The target was a nucleotidyltransferase from Candidatus Jorgensenbacteria.

Target sequence: MLCQAYLIRIKNHWRVLKEVMAVEPTPINKDSAIQRFELTYELAWKSTKAYLLREKDVIAPTPRDSFLEAFRARIIKDNPGWIKMGRDRNITSHTYDENIADKVYENIKGYIVLFEELKNAIEK

Starting minibinder sequence: MTEIEMVLEEFPGLSLEVAKLLIKGFKADIEAYEKGDMSLEEIREDYEEAKTIRRKMIKLFEKMAAQ

No experimental data were used, so all structures and binding effects are computational predictions.

The first mutant changed binder leucine 21 to phenylalanine, glutamate 45 to leucine and arginine 54 to glutamate. Leu21 had packed against target Glu19 and Val20, Glu45 had grazed Lys46, and Arg54 had contacted Gln35 and formed a salt bridge with Asp31. The mutant ranked worse than the starting design, which remained the reference. No reliable pose emerged. Charge reversal beside target Asp31 may have contributed, although no change was isolated.

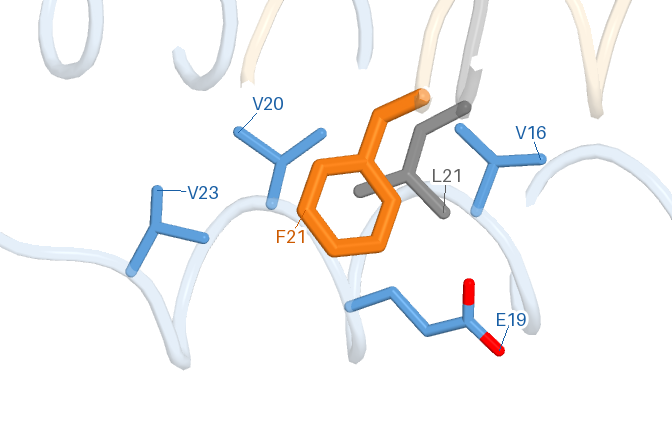
Leucine 21 to phenylalanine near target Glu19 and Val20, with the old side chain gray, the new one orange and target residues blue. Only one of the repeated predictions is pictured each time, with dashes for its possible hydrogen bonds; the discussion ignores those that don't recur across predictions.

Binder leucine 21 to glutamate was combined with alanine 28 to asparagine and tyrosine 33 to phenylalanine. Leu21 had rested on target Glu19 and Val20, and Ala28 on Arg9 and Asn12; Tyr33 had no consistent contact. This mutant was inferior by the score. Its placement was uncertain, but repulsion between the new glutamate and target Glu19 was one possible cause.

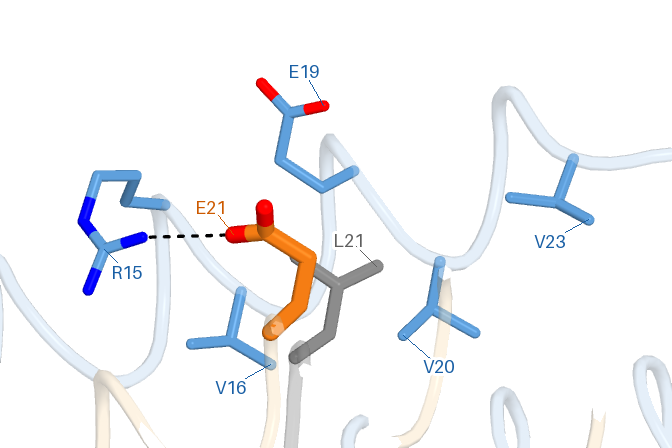
Leucine 21 to glutamate near target Glu19 and Val20.

Changing binder lysine 51 to serine replaced a loop residue that had only brushed target Glu38. The mutant ranked better and became the reference. Ser51 lay lightly against target Gln35, Glu38 and Arg89, and binder Ser15 gained a backbone hydrogen bond to Asn29. Removing a long, positive side chain near Arg89 may have helped the loop settle.

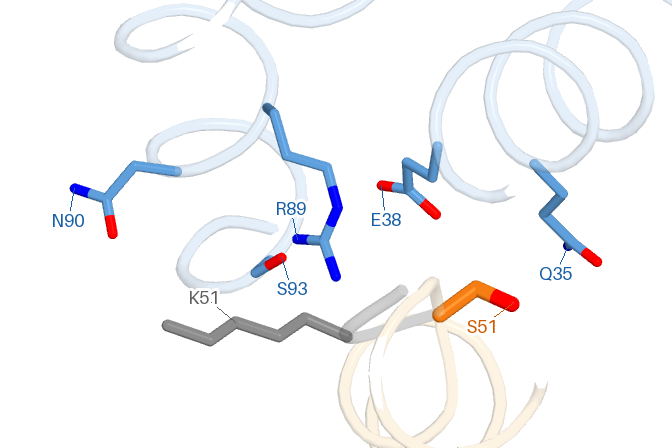
Lysine 51 to serine near target Gln35, Glu38 and Arg89.

The adjacent change, alanine 50 to leucine, involved a binder residue packed against target Glu38 and Leu39. It was predicted to weaken binding greatly. No dependable pose was obtained, and the site may have had room only for a small side chain.

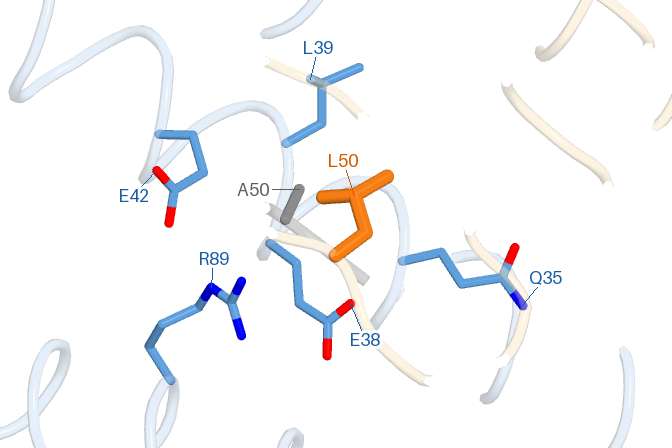
Alanine 50 to leucine near target Glu38 and Leu39.

The next mutant changed phenylalanine 61 to histidine in the binder's fourth helix, where Phe61 had no persistent target contact. It ranked far worse. The complex could not be placed reliably, and interface contacts offered no explanation; a more polar ring may have disturbed the binder's own packing.

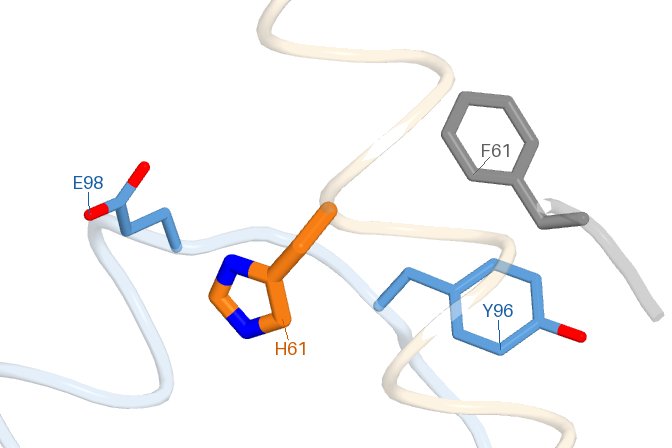
Phenylalanine 61 to histidine, overlaid on the earlier pose near target Tyr96 and Glu98.

Binder glutamate 49 to tyrosine removed a salt bridge to target Lys46. Glu49 had also lain against the like-charged Glu42 and hydrogen-bonded to Arg89 through its backbone. By the score, the mutant was inferior. Tyr49 found no stable partner, binder Ala50 left Glu38 and Leu39, and Ser15 lost its backbone bond to Asn29. Relieving the repulsion apparently did not compensate for dislodging this segment.

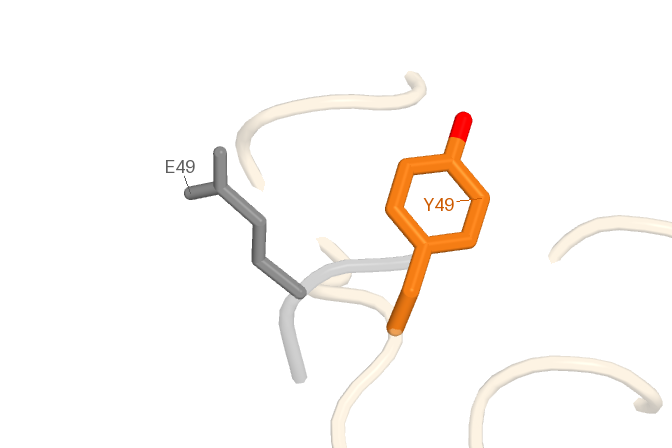
Glutamate 49 to tyrosine, with the old binder overlaid on the new pose and no target residue close enough to draw.

Binder glycine 25 to serine, tyrosine 47 to serine and arginine 54 to isoleucine were tested together. The Gly25 backbone had hydrogen-bonded to target Asn12 and His13, Tyr47 had covered Leu39, and Arg54 had bonded to Asp31 and the Thr92 backbone. A large loss of binding strength was predicted. With no trustworthy pose, crowding at position 25, lost aromatic packing and the missing salt bridge all remained plausible causes.

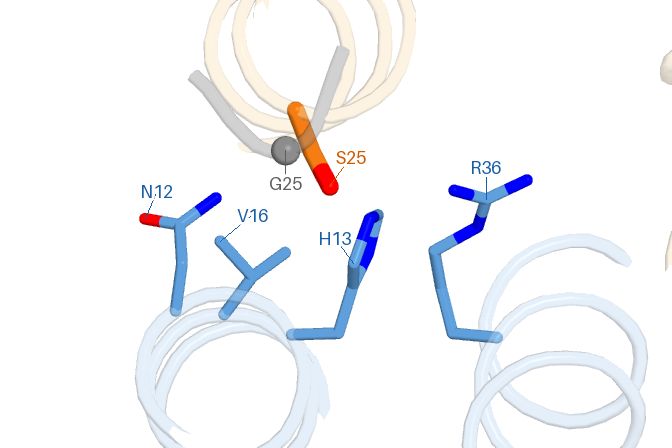
Glycine 25 to serine, overlaid on the earlier pose near target Asn12 and His13.

Another mutant changed binder leucine 14 to tyrosine, leucine 21 to phenylalanine and arginine 54 to tyrosine. Leu14 had packed on target Ile28 and Leu21 on Glu19 and Val20, while Arg54 had engaged Asp31 and Thr92. It ranked far below the reference. The pose was again unresolved. Every mutant lacking Arg54 had fared worse, suggesting a role for its charge, but each carried other changes.

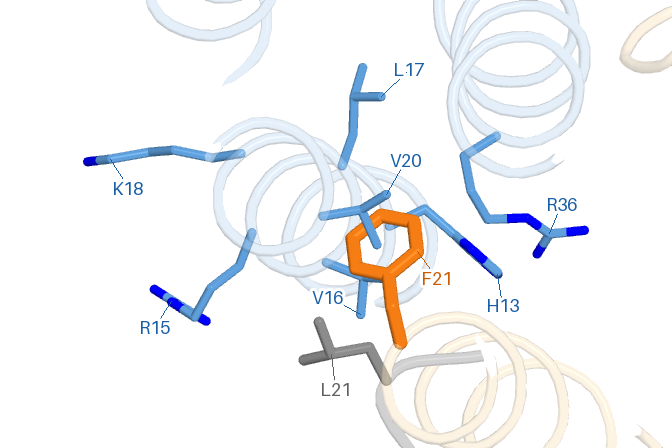
Leucine 21 to phenylalanine, overlaid on the earlier pose near target Val16 and Val20.

Alanine 32 to leucine enlarged a residue in the binder's second helix that had scarcely reached target Arg9. The mutant was far superior by the score and became the reference. Leu32 packed against target Ile8 and Arg9, probably filling space that alanine had left open. Binder Phe11 also gained packing on Ile28, Asp31 and Ser32, although binder Lys24 lost its contacts with Asn12, Val16 and Glu19.

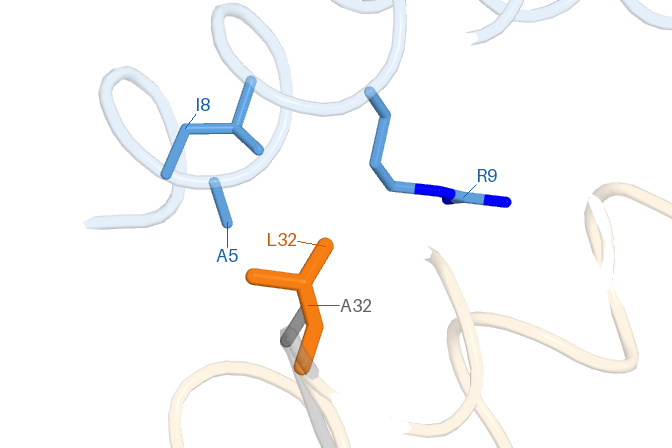
Alanine 32 to leucine near target Ala5, Ile8 and Arg9.

Binder phenylalanine 11 to leucine was accompanied by isoleucine 53 to asparagine and arginine 55 to glutamate. Phe11 had contacted target Ile28, Asp31, Ser32 and Gln35; Ile53 had packed on Ser93, His94 and Tyr96; and Arg55 had grazed Gln35. The combination was predicted to strengthen binding and was carried forward. Leu11 retained only Ile28, Asn53 brushed Asp31, and Glu55 had no lasting contact. Binder Lys24 regained Val16 and Glu19, and Leu22 reached Ser32, while Asp46 left Tyr6 and Ala50 left Leu39. The second helix may have seated better, but no single change could be credited.

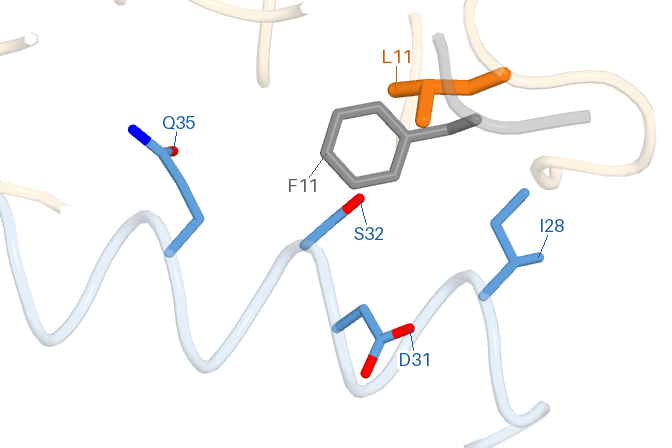
Phenylalanine 11 to leucine near target Ile28, Asp31, Ser32 and Gln35.

The following mutant changed binder serine 15 to asparagine, leucine 21 to isoleucine and leucine 22 to alanine. Ser15 had hydrogen-bonded to target Asn29, Leu21 had covered Glu19 and Val20, and Leu22 had packed on Ser32 and Arg36. It ranked much worse. Ile21 added Val16, but Asn15 lacked the backbone bond to Asn29, Ala22 made only glancing contacts, and binder Leu11 and Leu14 left Ile28. Loss of this nonpolar packing was a likely cause.

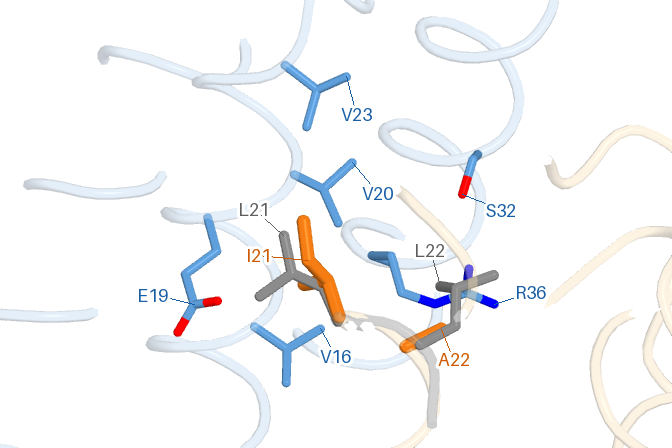
Leucine 21 to isoleucine and leucine 22 to alanine near target Val16, Val20, Ser32 and Arg36.

Binder threonine 52 to tyrosine replaced a residue that packed on target Asp31 and Gln35 and hydrogen-bonded to Glu38. The ranking was essentially unchanged, and the reference was retained. Tyr52 additionally reached target Ile34, Thr92, Tyr96 and Ala101, but bonded to Glu38 only through its backbone. The broader packing may have merely offset the lost side-chain bond.

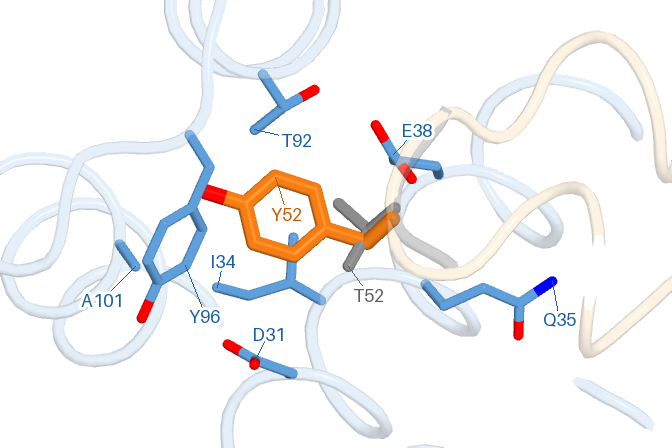
Threonine 52 to tyrosine near target Ile34, Glu38, Thr92 and Tyr96.

Binder leucine 22 to methionine, tyrosine 47 to asparagine and threonine 52 to glutamate were then combined. Leu22 had contacted target Ser32 and Arg36, Tyr47 had contacted Leu39, and Thr52 had engaged Asp31, Gln35 and Glu38. The result was greatly inferior by the score. Met22 and Asn47 touched the target only lightly, and Glu52 had no regular contact. Poorer packing and repulsion from target Asp31 and Glu38 may both have contributed.

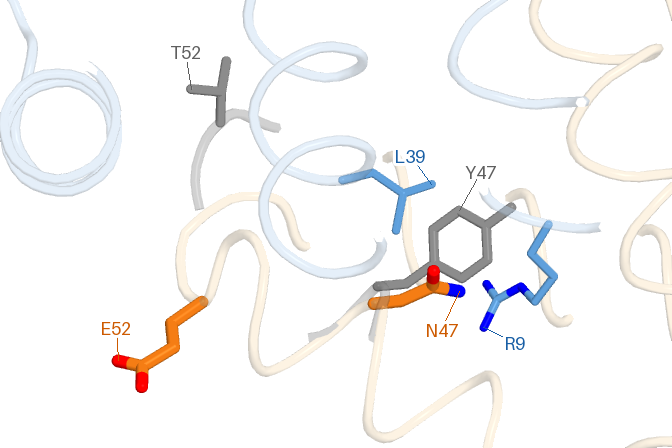
Threonine 52 to glutamate and tyrosine 47 to asparagine, with the old binder overlaid on the new pose and target Arg9 and Leu39 drawn.

Binder leucine 21 to phenylalanine was next tested alone, at the contact with target Glu19 and Val20. Predicted binding stayed about the same, and the change was not kept. Phe21 added target Val23, while binder Lys24 lost Val16. This tolerance suggested that the earlier Phe21 mutants had suffered from their other changes, although the reference had since been altered.

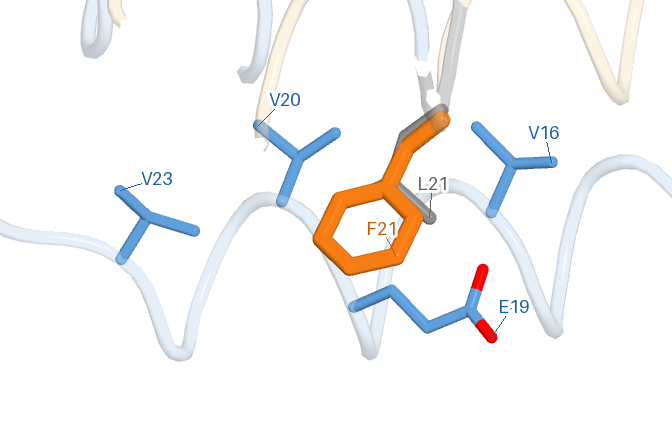
Leucine 21 to phenylalanine near target Glu19, Val20 and Val23.

Proline 12 to serine altered a binder loop residue that had skimmed target Ile28. The mutant ranked level with the reference and was not adopted. Ser12 made the same marginal contact, so proline's rigidity appeared dispensable here.

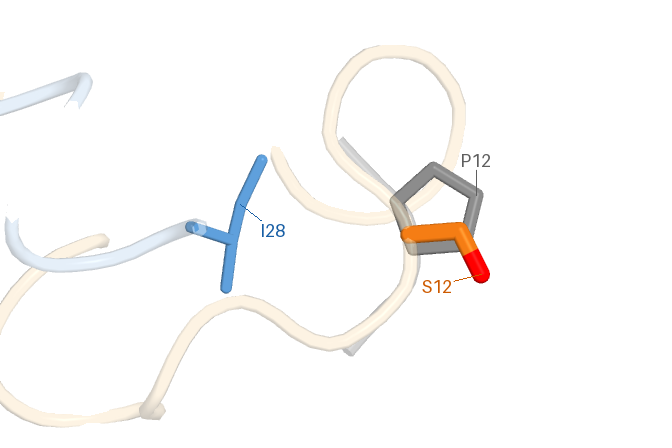
Proline 12 to serine near target Ile28.

Binder aspartate 29 to lysine reversed the charge of a residue that formed a salt bridge with target Arg9 and a hydrogen bond with His13. Binding was predicted to weaken sharply. The binder adopted a different pose, with Lys29 pairing with target Asp65 and packing on Leu68. Repulsion from Arg9 probably disfavored the original arrangement.

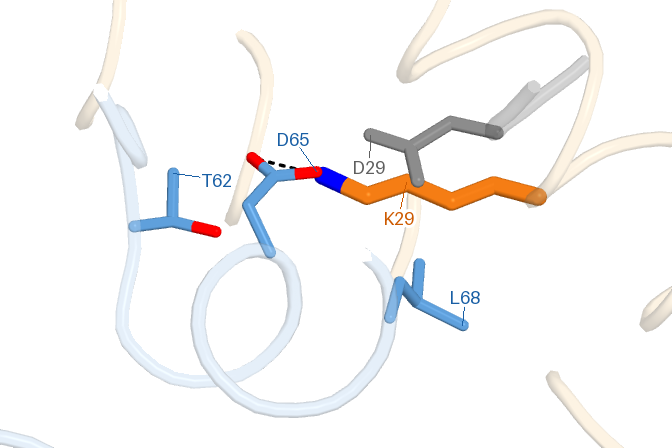
Aspartate 29 to lysine near target Asp65 and Leu68, with the old binder overlaid on the new pose.

Binder aspartate 37 to glutamate lengthened a loop residue in slight contact with target Met1 and Ala5. The score showed no appreciable difference, and the reference stood. Glu37 only grazed Ala5, consistent with a peripheral position.

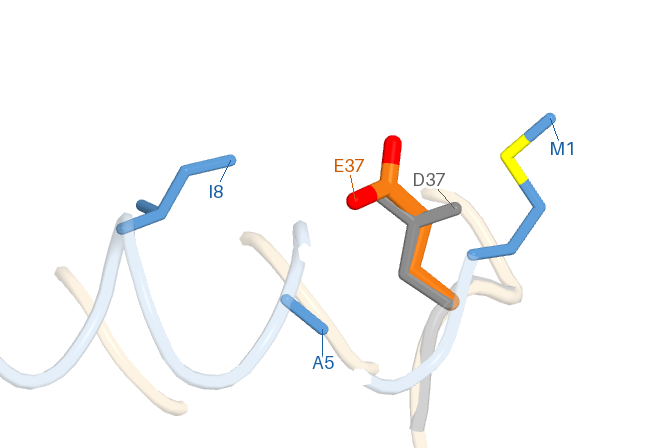
Aspartate 37 to glutamate near target Met1, Ala5 and Ile8.

The best design overall carried lysine 51 to serine, alanine 32 to leucine, phenylalanine 11 to leucine, isoleucine 53 to asparagine and arginine 55 to glutamate. It ranked far better than the starting design and had a confidently predicted interface.

Final sequence: MTEIEMVLEELPGLSLEVAKLLIKGFKADIELYEKGDMSLEEIREDYEEASTNREKMIKLFEKMAAQ

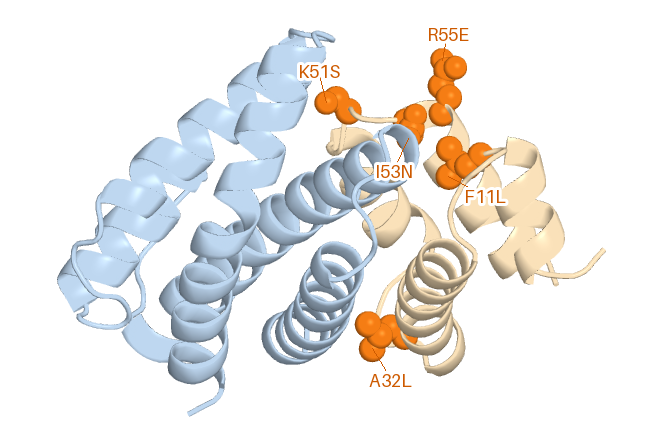
The final complex, with the target pale blue, the binder pale orange and side chains that differ from the start as orange spheres.

The predictions favored acidic binder residues facing the target's basic ones: Asp29 at Arg9 and His13, and Asp46 at Arg9 and Lys46. They also favored keeping Glu49 despite its proximity to target Glu42. Nonpolar packing was best supported for binder Leu32 against Ile8 and Arg9. Combined mutants gave weaker support for Leu14 on Ile28, Leu22 on Ser32 and Arg36, and Tyr47 on Leu39, while position 21 accepted leucine or phenylalanine over Val20. Near target Glu38, the preferred binder loop was compact, with Ala50 and with Ser51 and Thr52 forming hydrogen bonds, although tyrosine was tolerated at 52.

The predictions argued against a positive charge at binder position 29, leucine at 50, tyrosine at 49 and histidine at 61. Less certainly, they disfavored replacing Arg54 or placing glutamate at 21 or 52, beside acidic target residues.